The target is an FHA domain-containing protein from Bacillota, possibly just one domain of it. Its binding site combines several strands with loops that carry a tryptophan and a phenylalanine.

Target sequence: MKYWEITHHMQTIRVENRWNSERLYVNGELQDERMGVRSESRLYGRIYNQNQEVEPIKVSIGTYVFRLHCLVFINDRLVFSSVEHS

The binder is a 92-residue minibinder with four helices, starting from this sequence: NNYLKRRMRELKRELVRIILEFFRLNGLDSEEYKRALEEIARSDDEEFVFQSLQSAAKLVVAIVRAGGGGRELAEEVVRLFEEYERAYEALQ

Folding the sequences together gives this model.
């Protein structure tokens, strides 16, 4: 199992990639799951900002030439990428 | 330990061969994909091999679901990868 964790406004976002599922957790609570064997997945969730407003989370899990990558967007802004430029 | 590691090496070889055959059947055997499969075959990094084979096997399944040919090859890829995964996890 491969996973990524980030912290956003003192809240934990966890993304898990398994053979037969992908999961999104916020503060330990499951927010979305894609069942089945998938080469690409999108997961959706919600998190609170500093003003206690709900902001959408979008997660993209995919591959490029067998290399796994994970992108996390909050309110359409990229906040995490498992792939970085040099 | 020796048995599982030898079995994993055998499964890796067979998976790489079958995945390449599947890609050829579907016209997807670009130089980039061939080099990536060769890198997997030569690597002793078990975590890299496991992650790479998982990603490749998922792509094989996705191609068949999208209407690609080679369903029997894809089924064999799934069976072999699931055995590889069991062996990999047993060594943890």

Structures and effects here are all computational: prediction, not an assay, decides each outcome.

At the start, target F66 lies among binder F23 of helix 1, Y33, A36, L37 and I40 of helix 2, and S55 and A56 of helix 3. Target W19 meets binder Q54, A57 and K58 of helix 3 and V78, F81 and E82 of helix 4. Each trial makes one or more swaps in the best binder so far, called the working design, and is judged against it.

Trial 1 makes the swap E82→F in helix 4, where the glutamate lies against target W19 and hydrogen-bonds to it. The swap reads as a loss for predicted binding and is dropped. No reliable bound arrangement emerges, so the reason must be inferred: phenylalanine offers a ring for packing but cannot replace the glutamate's hydrogen bond.

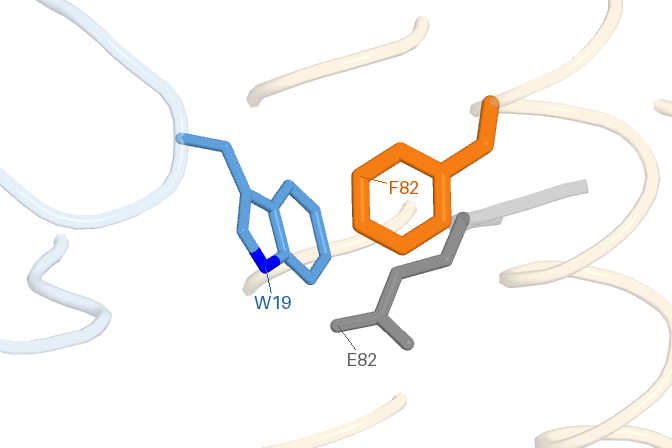
E82→F beside target W19, with the old side chain in gray, the new one in orange and the target in blue. Here and below, any dashes link polar atoms that lie close in one sampled model; a bond that most other predictions lack is treated as absent in the text.

Trial 2 combines A36→G, S55→K and F81→M. Binder A36 touches target F66, binder S55 touches target T63 and F66 and hydrogen-bonds to the latter's backbone, and binder F81 rests on target W19. Given these swaps, the binder is expected to bind far worse, and they are discarded. Its position becomes uncertain. A long, charged lysine may not fit the serine's space, though glycine could also loosen helix 2 and methionine gives up an aromatic contact.

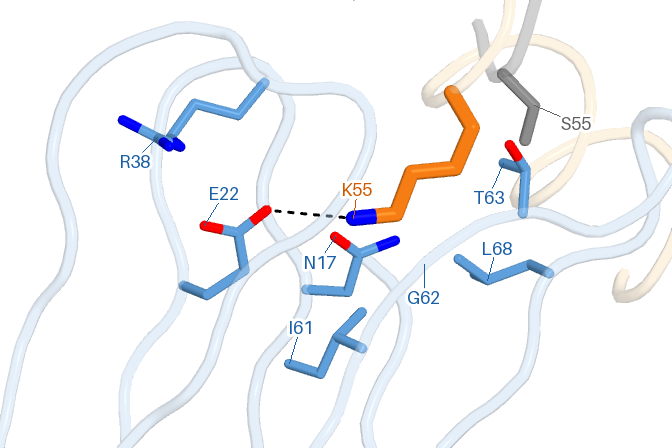
S55→K among target residues including N17, E22, R38, T63 and L68.

Trial 3 tries A36→T, Q54→W and L59→Y. Binder A36 meets target F66, binder Q54 meets target W19, and L59 in helix 3 only grazes target S39 and F66. The binder bearing these swaps falls far below the working design in prediction. Its contacts cannot be read reliably, but all three side chains grow, so crowding is a plausible cause.

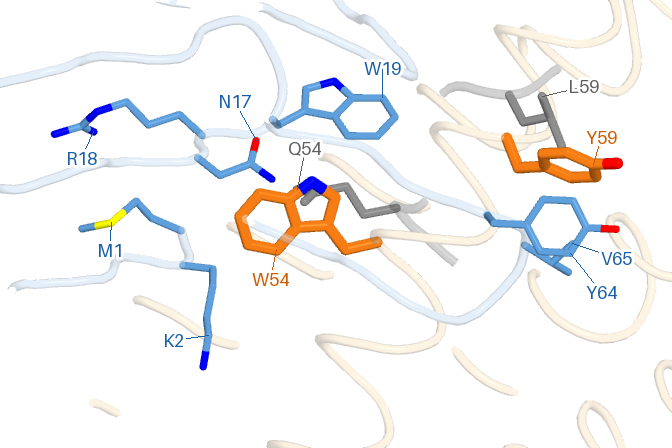
Q54→W and L59→Y with target residues including N17, R18, W19, Y64 and V65.

Trial 4 introduces Y33→E, K58→Q and E82→N. Binder Y33 covers target V65 and F66, and binder E82 hydrogen-bonds to target W19. Binder K58 forms a salt bridge with target E22, hydrogen-bonds to target N17 and the R18 backbone, and lies along target W19, V37, R38 and S39. Against the working design, predicted binding is far weaker, and no dependable complex forms. Losing the lysine's charge, placing a carboxylate against a hydrophobic loop and shortening the tryptophan's partner could each contribute.

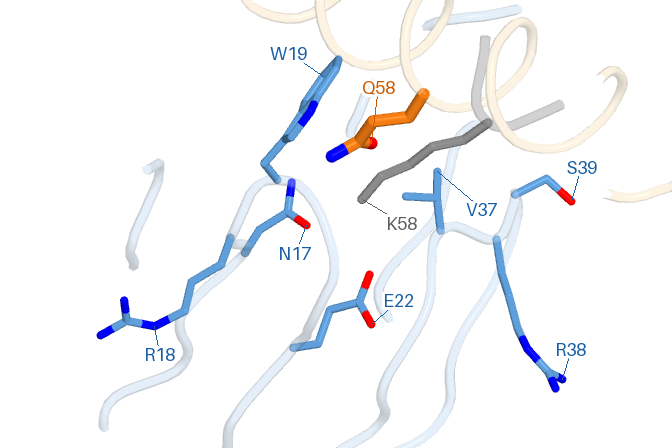
K58→Q with target N17, R18, W19, E22, V37, R38 and S39.

Trial 5 makes the single swap S52→D in helix 3, where the serine only brushes target F66. The computed verdict is stabilizing for binding, and the swap enters the working design. The aspartate packs against target F66 and forms a salt bridge with target R67. Binder F48 also comes to touch that arginine, while binder S55 loses contact with target T63. The likely benefit is a negative charge placed within reach of a positive one, along with closer packing.

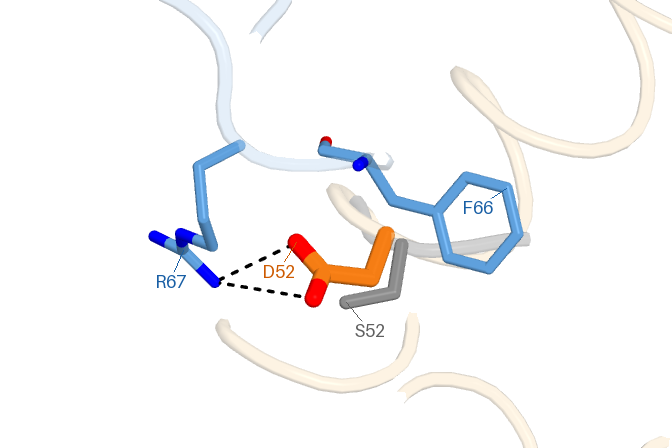
S52→D with target F66 and R67.

Trial 6 brings together Y3→F, V78→S and E85→L. Binder Y3, in helix 1, has no lasting contact with the target. In helix 4, V78 rests against target W19 and E85 scarcely reaches it. The set amounts to a gain for predicted binding, and all three swaps are carried forward. Binder L85 now packs against the tryptophan, while S78 hardly meets it. Leucine probably suits the indole ring better than glutamate does, but no swap is tested alone, so none can take the credit.

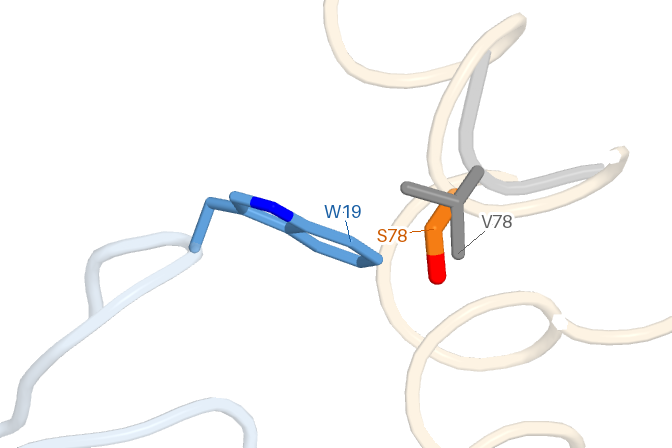
V78→S beside target W19.

Trial 7 tests K5→L, K58→R and L59→V. Binder K5 in helix 1 makes no regular target contact, K58 holds its polar network with target N17, R18 and E22, and binder L59 skims target S39 and F66. With these swaps the binder is predicted to bind much worse, so they are set aside. The complex is too uncertain to inspect. Arginine keeps the charge, but its broad tip may not fit where lysine's does, and valine is also a poorer helix former than leucine.

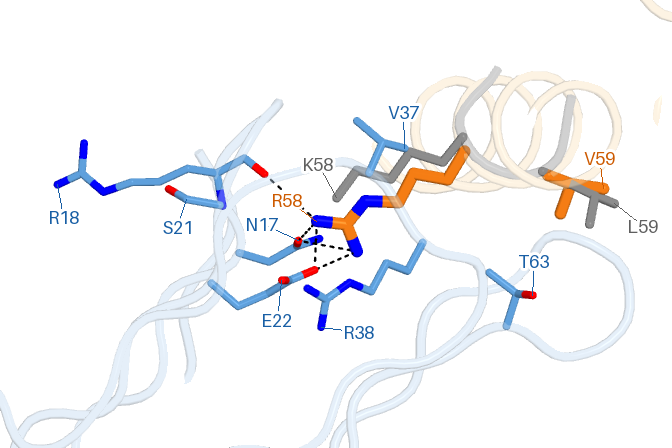
K58→R and L59→V with target residues including N17, R18, E22, V37 and R38.

Trial 8 makes A56→Y in helix 3, where the alanine's methyl group touches target F66. The binder bearing tyrosine greatly underperforms the working design in prediction and has no clear placement on the target. The alanine probably lines the pocket for target F66, and a large ring would take up the room that the phenylalanine needs.

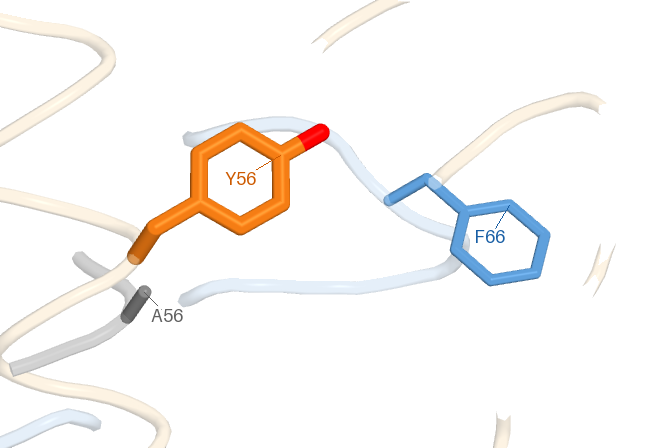
A56→Y beside target F66.

Trial 9 combines Y33→L, A36→L and F50→I. Binder Y33 contacts target V65 and F66, binder A36 contacts target F66, and F50 in helix 3 lightly touches target M1. Compared with the working design, modelled binding is much weaker, with no trustworthy contacts to examine. The side chains are all hydrophobic, which suggests that shape matters too, although the responsible swap cannot be singled out.

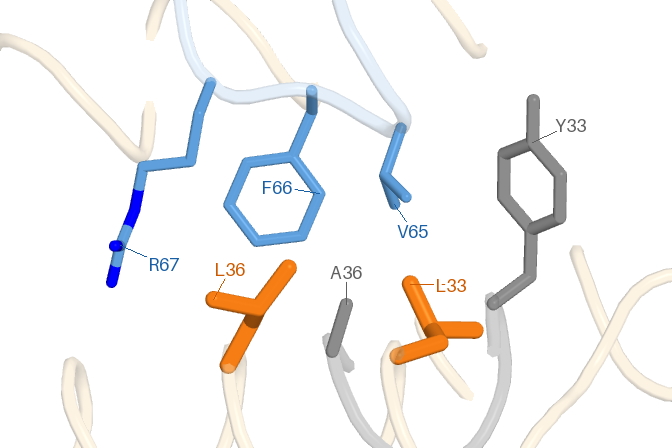
A36→L and Y33→L with target V65, F66 and R67.

Trial 10 makes D52→G, replacing the aspartate that lies against target F66 and pairs with target R67. The predicted verdict is destabilizing for binding, so the aspartate stays. Glycine has no salt bridge and only marginal contact with target F66. Binder S55 regains its contact with target T63 but loses its hydrogen bond to the target F66 backbone. The missing side chain may therefore matter both directly and through its neighbour.

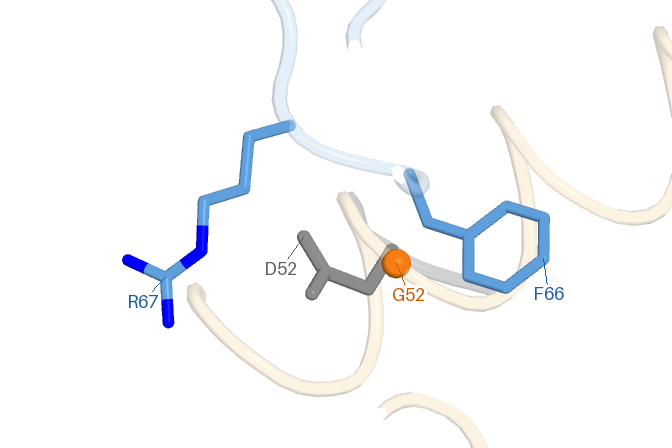
D52→G with target F66 and R67.

Trial 11 replaces the same aspartate, the partner of target F66 and R67, through D52→S. This reads as a loss for predicted binding and is not kept. Serine again only brushes the phenylalanine and does not pair with the arginine. As glycine and serine both fall short, backbone flexibility alone is an unlikely explanation, and the aspartate's charge and reach seem to be what count.

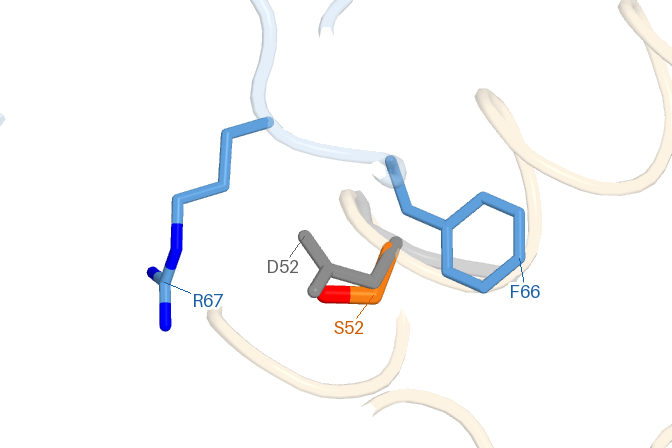
D52→S with target F66 and R67.

Trial 12 introduces S30→T in a binder loop, K34→R in helix 2 and Q51→N in helix 3. The first two positions have no persistent target contact, and the glutamine grazes target K2 and L68. Given these swaps, the binder is expected to bind better, and all three join the working design. Binder T30 and R34 still make no lasting contact, N51 grazes target K2 and F66, and the salt bridge from binder D52 to target R67 drops out. The contacts do not explain the gain.

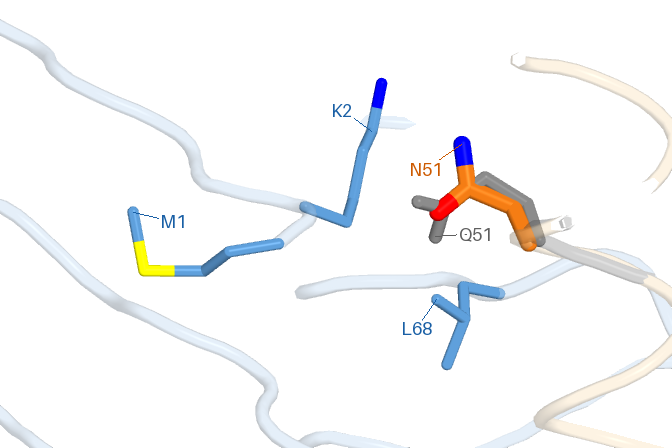
Q51→N with target M1, K2 and L68.

Trial 13 makes L91→A near the end of helix 4, where the leucine does not engage the target. The binder bearing alanine performs about like the working design in prediction, and the swap is not adopted. The alanine makes no regular contact either. Elsewhere, target R67 gains salt bridges with binder E39 and D52 and a contact with binder F48. That these appear without a clear benefit suggests that the arginine's contacts shift easily.

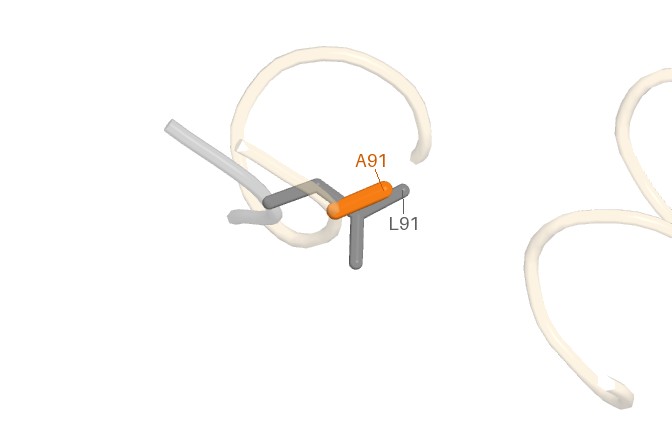
L91→A, with no target residue near enough to draw.

Trial 14 makes Y84→H, at another helix 4 position without a stable target contact. Against the working design, predicted binding is stronger, and the histidine is kept. It does not engage the target either, so direct contacts offer no explanation. An effect on how helix 4 presents its neighbouring residues to target W19 is possible but unproven.

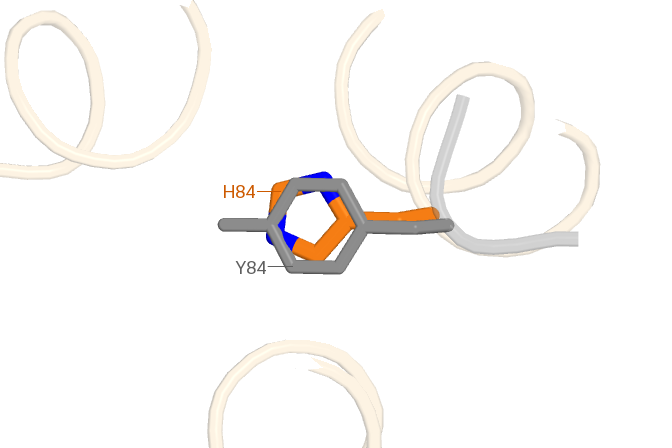
Y84→H, with no target residue close enough to show.

Trial 15 tries E32→M, D52→F and Q54→S. Binder E32 in helix 2 hydrogen-bonds to target Y64 and touches target V65. Binder D52 meets target F66 and, in the current working design, again pairs with target R67. Binder Q54 lies against target W19 and hydrogen-bonds to its backbone. The computed verdict is strongly destabilizing for binding, and the set is dropped. No credible docking remains, perhaps because three polar interactions are disturbed at once.

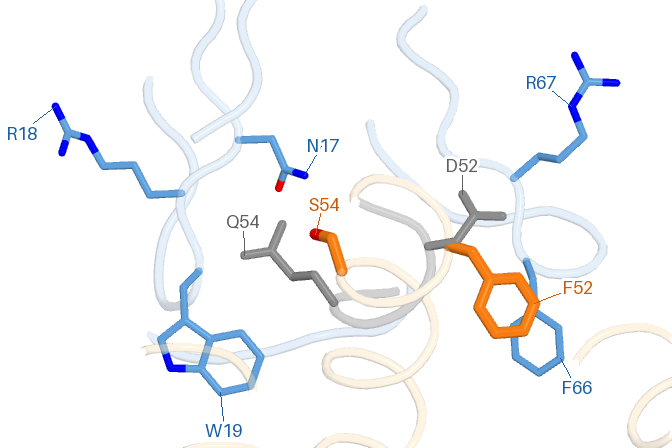
Q54→S and D52→F with target N17, R18, W19, F66 and R67.

Trial 16 makes I63→T in the binder's helix 3, where the isoleucine has no consistent target contact. The swap is essentially a non-event for predicted binding, and the working design keeps isoleucine. The threonine also stays out of the interface, which probably explains why a smaller, more polar residue is tolerated.

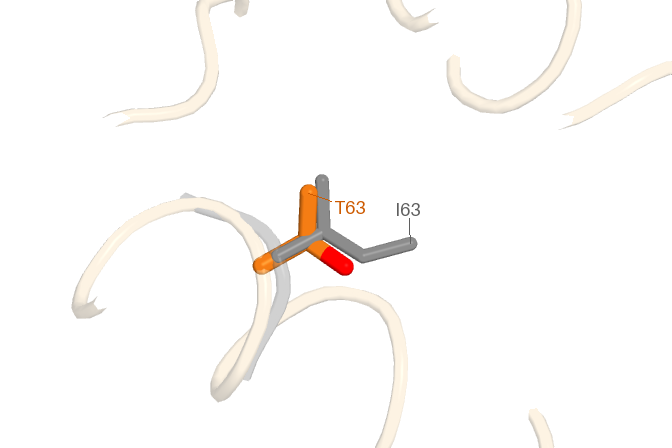
I63→T in the binder, with no target residue near enough to draw.

Trial 17 combines A56→V, A57→M and F81→W. Binder A56 touches target F66, while binder A57 and F81 touch target W19. With these swaps the binder is predicted to bind far worse, and none is retained. Its placement is unresolved. Each swap adds bulk at an existing contact, so overfilling is a reasonable inference, and it agrees with the result for tyrosine at position 56.

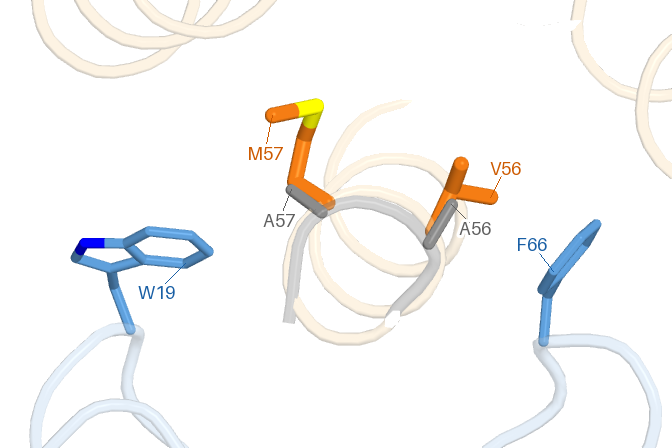
A56→V and A57→M with target W19 and F66.

Trial 18 makes A36→W alone, at the helix 2 alanine that borders target F66. The binder bearing tryptophan trails the working design by a wide margin in prediction, with no well-defined complex. The indole probably blocks the phenylalanine's pocket. Glycine, threonine and leucine here also accompany large losses, but only this trial isolates the position.

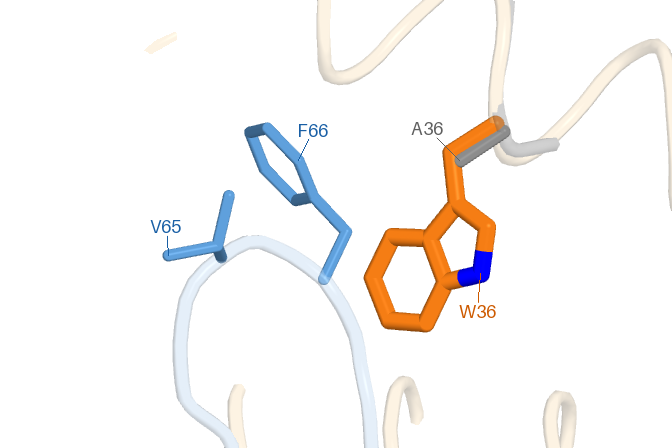
A36→W with target V65 and F66.

Trial 19 places N51→E, K58→L and V61→F along helix 3. Binder N51 grazes target K2 and F66, binder K58 bonds with target N17, R18 and E22, and binder V61 touches target V37. Relative to the working design, modelled binding is far weaker, and the swaps are rejected. The new contacts are uncertain, but leucine can make none of the lysine's polar bonds, and phenylalanine may crowd target V37.

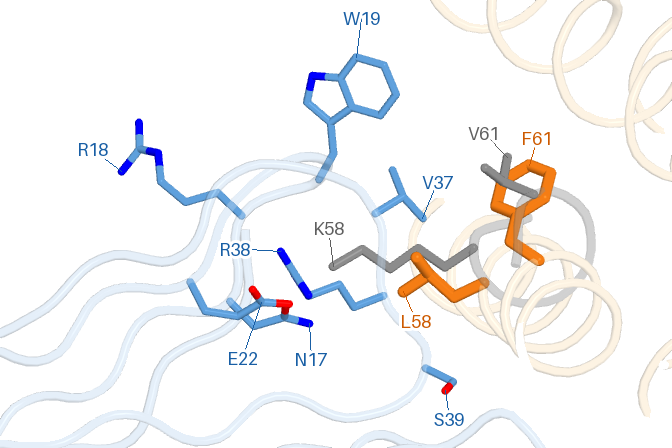
K58→L and V61→F with target N17, R18, W19, E22, V37, R38 and S39.

The best design overall is the working design from trial 14, which carries Y3→F, S30→T, K34→R, Q51→N, S52→D, V78→S, Y84→H and E85→L. Its predicted binding is far better than that of the start, and its interface is modelled with confidence.

Final sequence: NNFLKRRMRELKRELVRIILEFFRLNGLDTEEYRRALEEIARSDDEEFVFNDLQSAAKLVVAIVRAGGGGRELAEEVSRLFEEHLRAYEALQ

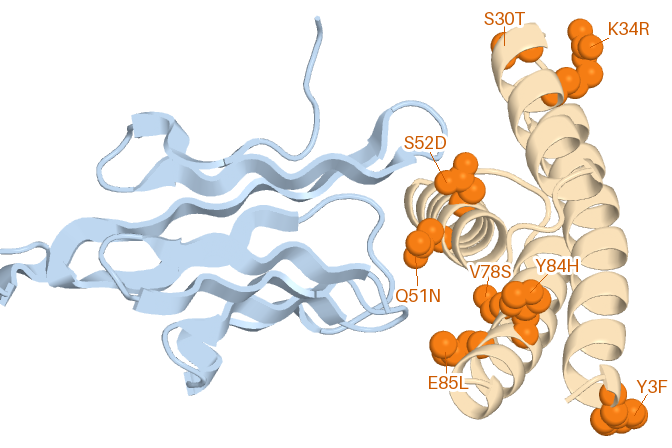
The whole final complex, with the target in pale blue, the binder in pale orange and the side chains that differ from the start as orange spheres.

For this target, the predictions favor a binder that fits closely around two aromatic loop residues. Target F66 sits in a hydrophobic pocket of binder F23, Y33, L37 and I40, with alanines at 36 and 56 leaving room for its ring and S55 hydrogen-bonding to its backbone. At the rim, binder E32 bonds to target Y64, and aspartate at binder position 52, near target R67, is preferred to serine or glycine. Target W19 is held by binder A57, F81 and L85, with hydrogen bonds from binder Q54 and E82. Beside it, binder K58 links target N17, R18 and E22, while binder V61 and R65 hold target V37. Lysine looks the safest choice at 58, although every replacement tried comes with other swaps.

The predictions argue against large side chains at binder positions 36 and 56, against trading the hydrogen-bonding glutamate at 82 for phenylalanine, and against removing the carboxylate at 52. They favor keeping this close-fitting core and varying the positions around it, where even a residue without a direct contact, such as binder H84, can improve expected binding.